The antibody Fv studied here covers a broad surface of a bacterial phosphoglycolate phosphatase. At one side are helices that mix hydrophobic and charged side chains, and at the other are a proline-bearing loop and more charged helical faces.

Target sequence: MLKNILFDFDGVILDSMPIRDFGFREIFKKFPQEQVEKLIEFHRKNGGLSRFVKIKYFFEEIRGEKISEEKILEIANTFSQIMKNELANKKYLIGQTLEFLKESNHNLHIVSGSEEKELQFLCEQLEISHLFISIHGSPTPKGKLVAELIEKQKYKKAETILIGDSINDYEASFENGIEFYGYNNSELQKFKYLTSFDPIWKLS

Starting antibody: VH: QVQLVQSGAEVKKPGSSVKVSCKASGGILSSYTIGWVRQAPGQGLEWMGVIYPLFGMADYPQRFQGRVTITADESTATAYMELRSLRSDDTAVYYCARGSLYDFSPHQYEYWGQGTLVTVSS VL: DIQMTQSPSSLSASVGDRVTITCRASDMEDYYYNWYQHKPGEAPKLLIYSADYLETGVPSRFSGSGSGTDFTLTINNLQPEDFATYYCQQQGFLHSSFGGGTKVEIK

The predicted pose of the binder on its target:
């Protein structure tokens, strides 16, 4: 019987892809448009990769230029500032996910690649923090976040699932021996996959 | 189970090259980084560089730039480190190790290969 | 490349002791600092990541602290299996480097 659900945040609770598209277009607006569009294509296919990897990819793979540690950090900080103002918009909350969260009697948690304190603050601004027992993020790797959560809560793995939109969510599930359900990413249809939360209610 | 299995020990002459392999099991190679670290006798750990298999790029510290090439073959889930123009002070145990492209942990090495002894003598 | 200064280079201690190892980076670039344990004939083992997060399976007698350029590994209640060499690592996104190591020997 399903009792515990771990949620990725981006692409599962918040439809943050359009917001992140805007952020990348804004920070790279001075570069040739065709290069920025190649980055956006890469970004959309690789939603789980950090912004540092995407910035490195833009310069080194798309532009053929080396980039320094200092410049990557500077650009990443600019991206984060732009994102702060846009991410707190409730219109980007995924309606069917939010409806499930509000009706659920499961033990609900967020495990995300986003920086933990920023994520917790964002969830407060979106007025959804109260729906979750706990909210976890980086720098702790997602697989370790899941392991620590299961141990701290004394959850049974057979009663616990992870719902995510990227391959690193699958990997975190696999490492911890819990069931994974893909969501909102057609590349994950090779795994157990949700188009609605009806199957989750059936497991309850 | 995640495992990194390295090729066996090698004995080389000065001026030659060595290529050490590191086969990753239990995971998708493109989901992480592979770093290389060596330890010469009586010395500490020395970082030699990293490969990002997702886009085939490698980064090296300046002292190895031009002498080291790190590559990956995703079809066999194997990374390689080639060190050229060997000197006697390149005698060391060479390790591969795994970091992550997700989160900010590309050099947080949770999993290590068993090590490969390379001896350079005339 | 970032130069890491680790001290002391060696120390002698008894079972039950508290030992402290320090690490300093050569500049103010502040990514993450990790700590590793290394025993002869074995691969290095991750103990602490991001300055103060304990790796899975590592005893709670190990702890890390620090920020900026100064970082500390502390071992409380030293056990026989803790006699090893300890390394700090500075982790940037592109490059990394290790400290010179601290050999912890039985007194």
């Amino acid at each position: 019987m399903l009792k515990n659900i771990l949620f990725d945040f981006d692409g599962v609770i918040l439809d943050s892809m359009p917001i992140r598209d805007f952020g990348f277009r804004e920070i790279f607006k001075k570069f040739p448009q065709e290069q920025v569009e190649k980055l956006i294509e890469f970004h959309r296919k690789n939603g789980g990769l950090s912004r540092f990897v995407k910035i490195k990819y833009f310069f080194e793979e798309i532009r053929g230029e080396k980039i320094s540690e200092e410049k990557i950090l500077e650009i990443a900080n600019t991206f984060s500032q732009i994102m702060k103002n846009e991410l707190a918009n409730k219109k980007y909350l995924i309606g069917q996910t939010l409806e499930f969260l509000k009706e659920s009697n499961h033990n609900l948690h967020i495990v995300s690649g986003s920086e933990e304190k920023e994520l917790q603050f964002l969830c407060e601004q979106l007025e959804i923090s109260h729906l979750f027992i706990s909210i976890h993020g980086s720098p702790t790797p997602k697989g370790k976040l899941v392991a620590e959560l299961i141990e701290k809560q004394k959850y049974k793995k057979a009663e616990t699932i992870l719902i995510g939109d990227s391959i690193n969510d699958y990997e975190a599930s696999f490492e911890n021996g819990i069931e994974f359900y893909g969501y909102n990413n057609s590349e994950l249809q090779k795994f157990k996959y949700l188009t609605s939360f009806d199957p989750i209610w059936k497991l309850s | 189970q995640v495992q990194l299995v390295q090729s066996g020990a090698e004995v080389k002459k000065p001026g030659s090259s060595v290529k050490v392999s590191c086969k990753a099991s239990g995971g998708i190679l493109s989901s992480y980084t592979i770093g290389w670290v060596r330890q010469a006798p009586g010395q500490g750990l020395e970082w030699m560089g990293v490969i990002y298999p997702l886009f085939g790029m490698a980064d090296y510290p300046q002292r190895f730039q031009g002498r080291v090439t790190i590559t990956a073959d995703e079809s066999t889930a194997t990374a390689y480190m080639e060190l050229r123009s060997l000197r006697s002070d390149d005698t060391a145990v060479y390790y591969c190790a795994r970091g992550s492209l997700y989160d900010f942990s590309p050099h947080q090495y949770e999993y290590w290969g068993q090590g490969t002894l390379v001896t350079v003598s005339s | 490349d970032i130069q890491m200064t680790q001290s002391p280079s060696s120390l002698s201690a008894s079972v039950g002791d508290r030992v402290t190892i320090t690490c300093r980076a050569s500049d103010m670039e502040d990514y993450y600092y990790n700590w590793y344990q290394h025993k002869p004939g074995e691969a290095p083992k991750l103990l602490i990541y991001s300055a103060d997060y304990l790796e899975t399976g590592v005893p709670s007698r190990f702890s890390g602290s620090g920020s900026g350029t100064d970082f500390t590994l502390t071992i409380n209640n030293l056990q026989p299996e803790d006699f090893a060499t300890y390394y700090c690592q500075q982790q940037g996104f592109l490059h990394s480097s290790f400290g010179g190591g601290t050999k912890v020997e039985i007194k």

Numbering runs sequentially along each chain, without an antibody numbering scheme. All structures and binding outcomes here are computed, not measured. Each variant is made from the best design so far, called the template, and compared with it.

## Light-chain Y49N

Problem: Light-chain Y49, in the framework, hydrogen-bonds to target T140 and rests against T140, P141 and K144. Which way does Y49N shift affinity?

Solution: Downward; predicted affinity drops. The asparagine cannot be placed reliably, but it is probably too short to cover this patch.

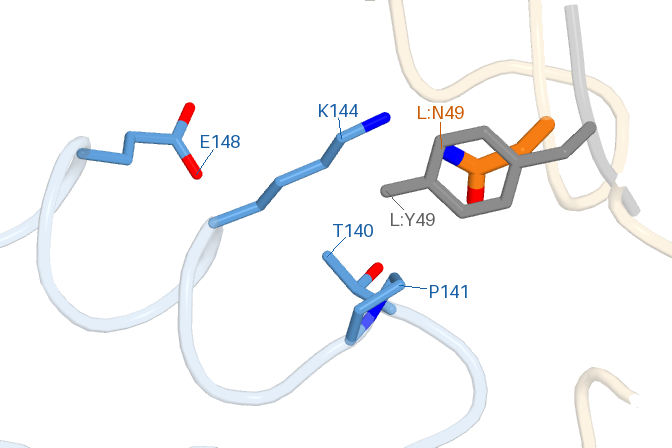
Light-chain Y49N beside target T140, P141 and K144, with the old side chain gray, the new one orange and target residues blue. Each close-up shows one of several predicted models, with close polar atoms joined by dashes; the text goes by what most predictions agree on, which may be fewer bonds.

## Heavy-chain F55I

Problem: Heavy-chain F55, in CDR-H2, lies against target V53, K56, Y57 and E61. Does binding survive F55I intact?

Solution: Yes, predicted binding is about the same, and the template stays. Isoleucine touches target F42 instead, suggesting that the ring is dispensable.

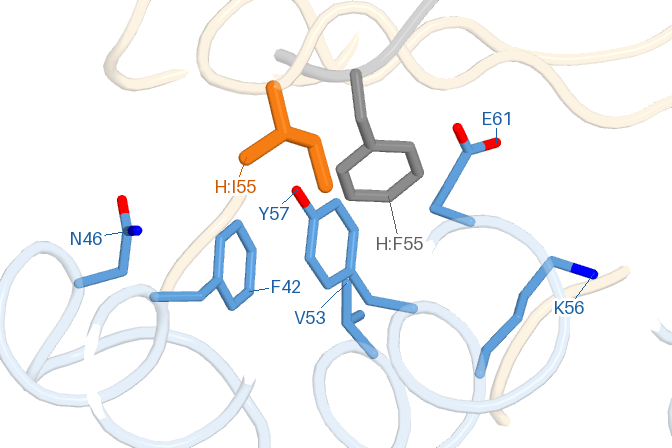
Heavy-chain F55I with target F42, V53, K56, Y57 and E61.

## Light-chain F93A

Problem: Light-chain F93, in CDR-L3, contacts target F52, V53 and K56, and its backbone hydrogen-bonds to E69. Briefly, what does F93A do to binding?

Solution: It has little predicted effect and is not adopted. Alanine still touches target F52 and keeps the backbone bond, which may matter more than side-chain bulk.

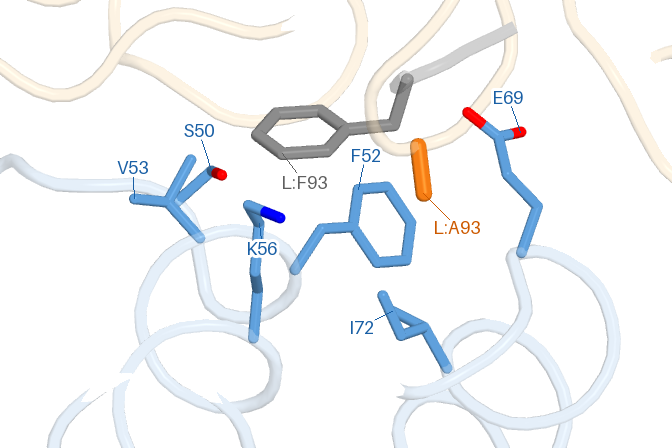
Light-chain F93A with target F52, V53, K56 and E69.

## Light-chain L94I

Problem: Light-chain L94, in CDR-L3, sits among target K56, S68, E69 and I72, with its own backbone bond to E69. Should you prioritize L94I?

Solution: Yes, predicted binding rises, and this variant becomes the template. Isoleucine keeps those contacts except target K56. Its branched shape may fit better, though the contacts alone do not explain the gain.

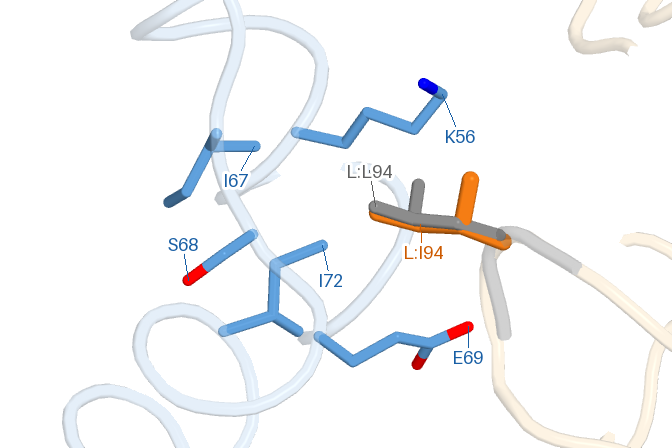
Light-chain L94I with target K56, S68, E69 and I72.

## Heavy-chain F55I on the new template

Problem: Heavy-chain F55 now touches target F42, V53, Y57 and E61. Your budget covers only variants that improve binding. Does F55I qualify?

Solution: It doesn't; modelled binding is flat. Isoleucine retains only target F42, again suggesting that the ring's wider reach adds little.

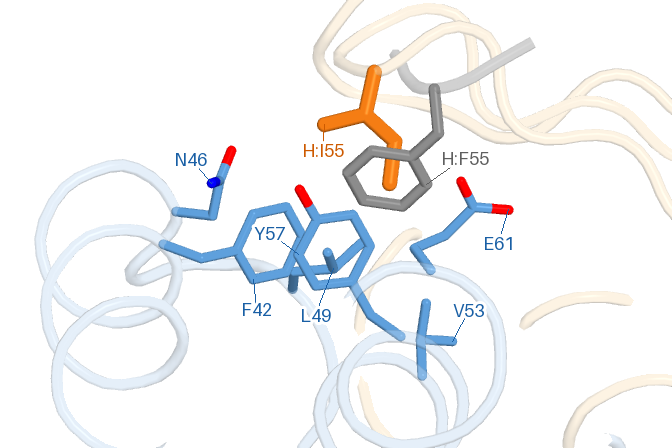
Heavy-chain F55I with target F42, V53, Y57 and E61.

## Heavy-chain M57T

Problem: Heavy-chain M57, in CDR-H2, leans on target K56. Would you keep M57T or drop it?

Solution: Either way; computed binding hardly shifts, so the template keeps methionine. Threonine touches target E61 instead, apparently an even trade.

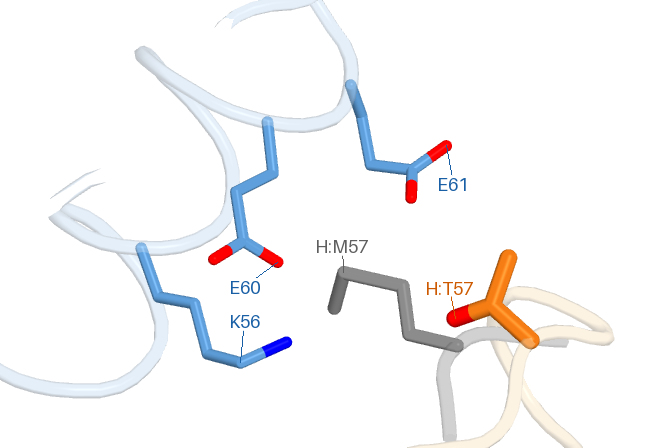
Heavy-chain M57T with target K56, E60 and E61.

## Heavy-chain F104P

Problem: Heavy-chain F104, in CDR-H3, rests on target F52. In which direction does F104P move affinity?

Solution: Upward; affinity is predicted to rise, and the mutation joins the template. Proline meets target P139, while heavy-chain L101 loses a backbone bond to target S50. Proline restricts the backbone, so it may favor a loop shape that suits this surface.

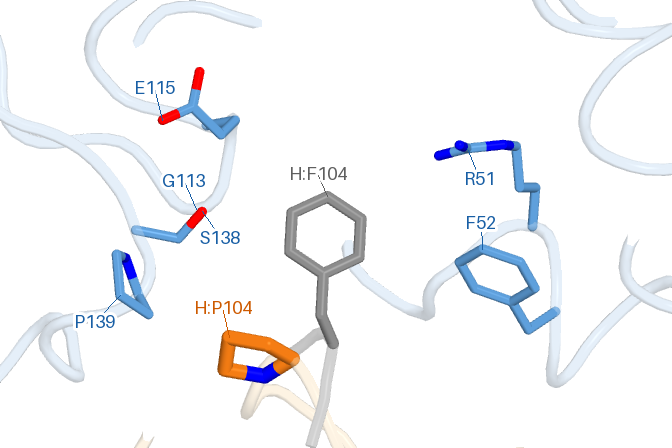
Heavy-chain F104P with target F52 and P139.

## Light-chain Y49F

Problem: In this template, light-chain Y49 lies against target T140 and P141. Does binding survive Y49F, which removes the hydroxyl?

Solution: Yes, it is predicted to stay intact, and the template is unchanged. Phenylalanine keeps both contacts. Taken with Y49N, this suggests that the ring is the useful part.

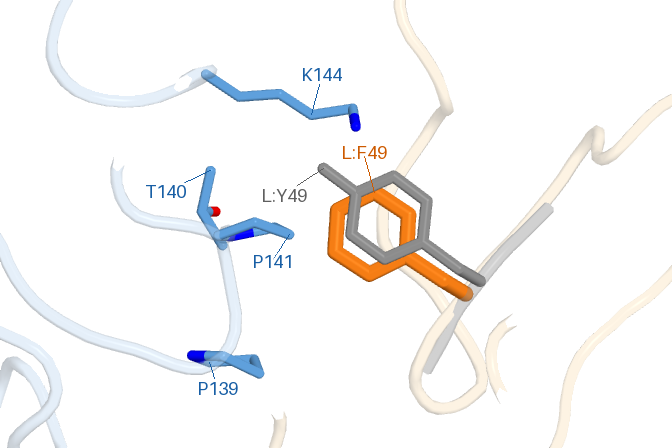
Light-chain Y49F with target T140 and P141.

## Heavy-chain M57T on the new template

Problem: Heavy-chain M57 now touches target K56 and E60. In short, what does M57T do to binding here?

Solution: It improves predicted binding and is carried forward. Threonine only grazes target E61, while heavy-chain L101 gains contact with target V53. This mutation was neutral before heavy-chain F104P, so its benefit may depend on that change; threonine's own contacts do not explain it.

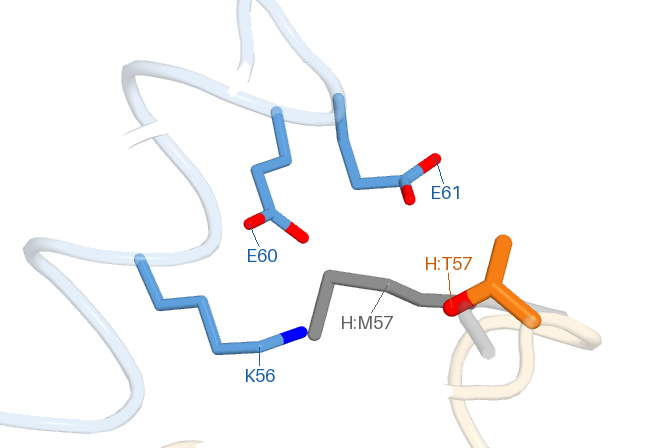
Heavy-chain M57T with target K56, E60 and E61.

## Light-chain I94F

Problem: Light-chain I94 nestles among target K56, I67, E69 and I72. Does I94F deserve priority when choosing what to make?

Solution: No, predicted binding falls sharply. Phenylalanine keeps the backbone bond to target E69 and reaches F52, but loses I67. Heavy-chain I28 also loses a backbone bond to target E171, and heavy-chain Y52 leaves target K56. The larger ring may be shifting the whole antibody.

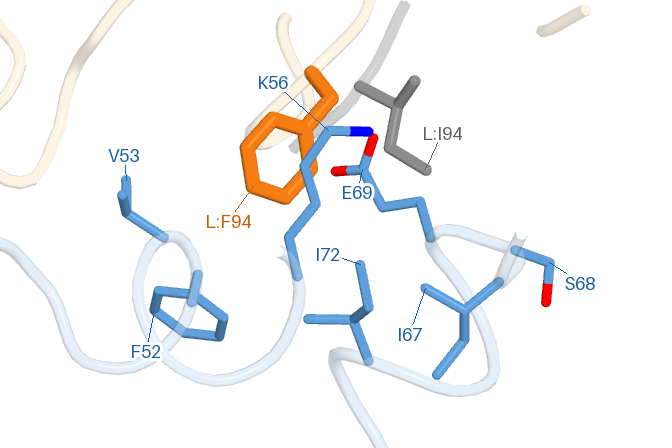
Light-chain I94F with target F52, K56, I67, E69 and I72.

## Heavy-chain P104D

Problem: Heavy-chain P104 contacts target P139. If you can afford only variants that improve binding, does P104D qualify?

Solution: It doesn't; modelled binding goes down. Aspartate forms a salt bridge with target R51 and a backbone bond with G113, but leaves P139, and heavy-chain S31 loses its hydrogen bond to target E171. The new polar contacts may not repay the cost of stripping water from a charge and loosening the loop.

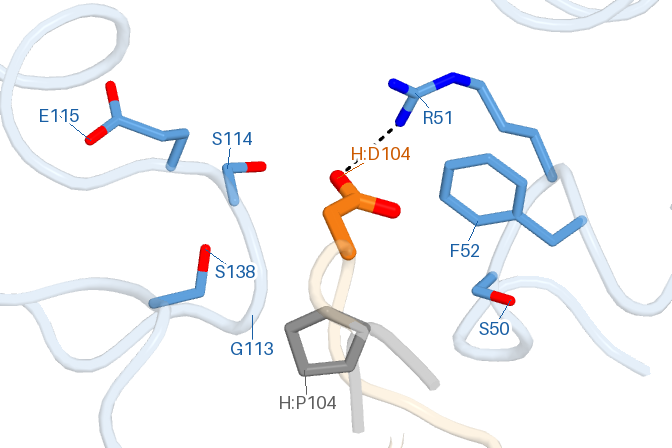
Heavy-chain P104D with target R51 and G113.

## Light-chain I94R

Problem: Light-chain I94 offers a compact hydrocarbon to target K56, I67, E69 and I72. Would you keep the I94R variant or drop it?

Solution: Drop it; predicted binding suffers badly. Arginine forms a salt bridge with target E60 and a hydrogen bond to the I67 backbone, but sits near the positive K56 and K66. Heavy-chain D59 also loses its salt bridge to target K56. Repulsion and excess size probably both contribute.

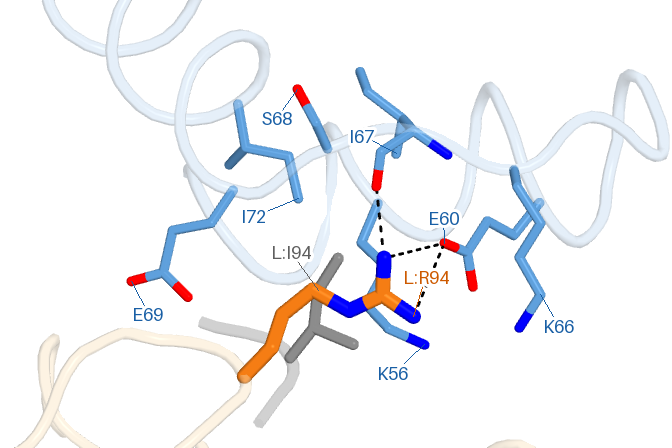
Light-chain I94R with target K56, E60, K66 and I67.

## Light-chain Y31N

Problem: Light-chain Y31, in CDR-L1, touches target E69. Which way does Y31N push affinity?

Solution: Neither way; expected affinity is about the same, and the template stays. Asparagine makes no lasting contact with the target, so the tyrosine probably contributes little.

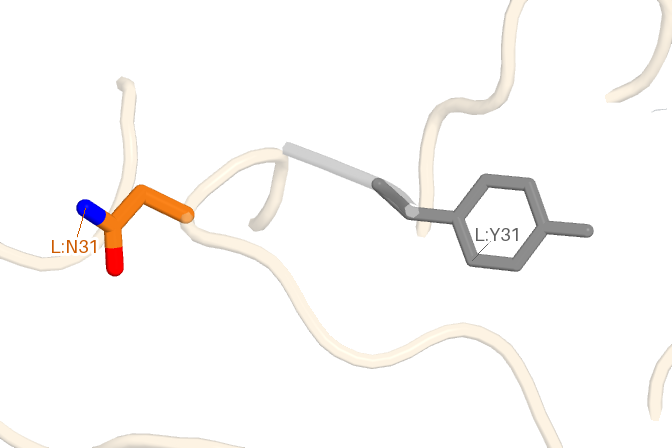
Light-chain Y31N, with the old binder overlaid on the new pose and no target residue near enough to draw.

## Heavy-chain Q108Y

Problem: Heavy-chain Q108, in CDR-H3, just brushes target P141. Does binding come through Q108Y intact?

Solution: No, it is predicted to weaken greatly. Tyrosine presses against target P141 and hydrogen-bonds to K144. Meanwhile, light-chain Y49, Y31 and I94 lose contact with target P141, E69 and K56, respectively. The added ring may crowd the light chain out of position.

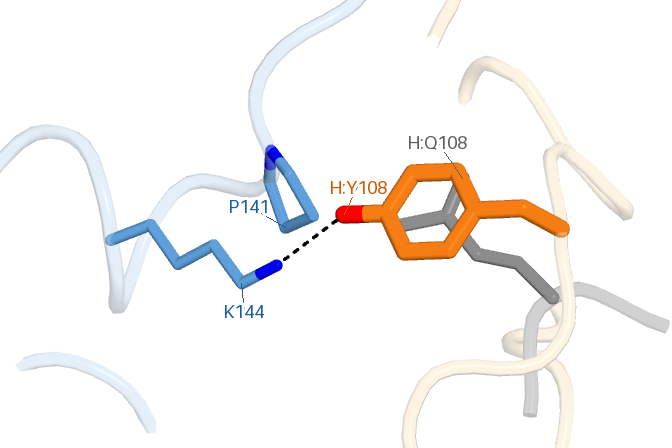
Heavy-chain Q108Y with target P141 and K144.

## Light-chain Y53E

Problem: Light-chain Y53, in CDR-L2, lies on target P139. Should Y53E be a priority?

Solution: No, computed binding falls. Glutamate only skims target P139 and T140. Aromatic rings pair well with proline, and a flexible, charged side chain is probably a poor substitute.

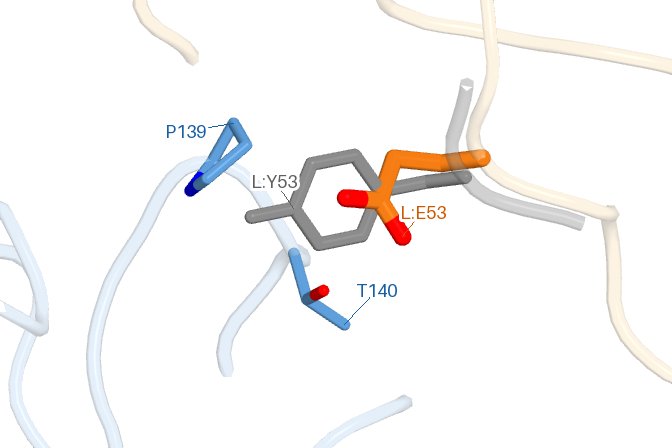
Light-chain Y53E with target P139 and T140.

## What this target wants

The best design carries light-chain L94I with heavy-chain F104P and M57T, and is predicted to bind far better than the starting antibody.

Final antibody: VH: QVQLVQSGAEVKKPGSSVKVSCKASGGILSSYTIGWVRQAPGQGLEWMGVIYPLFGTADYPQRFQGRVTITADESTATAYMELRSLRSDDTAVYYCARGSLYDPSPHQYEYWGQGTLVTVSS VL: DIQMTQSPSSLSASVGDRVTITCRASDMEDYYYNWYQHKPGEAPKLLIYSADYLETGVPSRFSGSGSGTDFTLTINNLQPEDFATYYCQQQGFIHSSFGGGTKVEIK

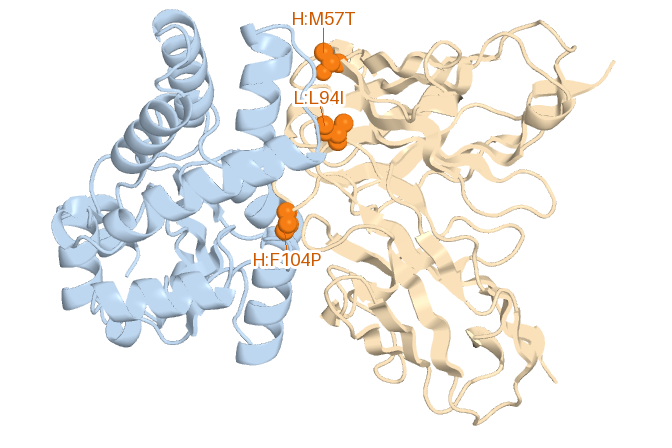
The final complex, with the target pale blue, the binder pale orange and the side chains that differ from the start as orange spheres.

Near target K56, E69 and I72, the predictions favor a compact, branched hydrophobe at light-chain 94. Isoleucine beats leucine, while phenylalanine and arginine fare far worse. In the final model, the backbone of light-chain 93 to 95 holds target E69, and heavy-chain D59 pairs with target K56. Nearby, threonine is favored at heavy-chain 57, though only in the template with heavy-chain P104.

Along the target loop from P139 to P141, the predictions favor rings: tyrosine or phenylalanine at light-chain 49, tyrosine at light-chain 53 and proline at heavy-chain 104. Heavy-chain Y102 against target L49 and I167, and light-chain E55 paired with target K144, also belong to the modelled interface, but neither is tested by mutation. Heavy-chain 55 and light-chain 31 and 93 each tolerate the smaller side chain tried.

The predictions argue against swapping the loop-facing rings for small polar or acidic residues, and against adding bulk at light-chain 94 or heavy-chain 108. They favor preserving the overall fit, since a variant can gain a salt bridge or hydrogen bond and still lose predicted affinity.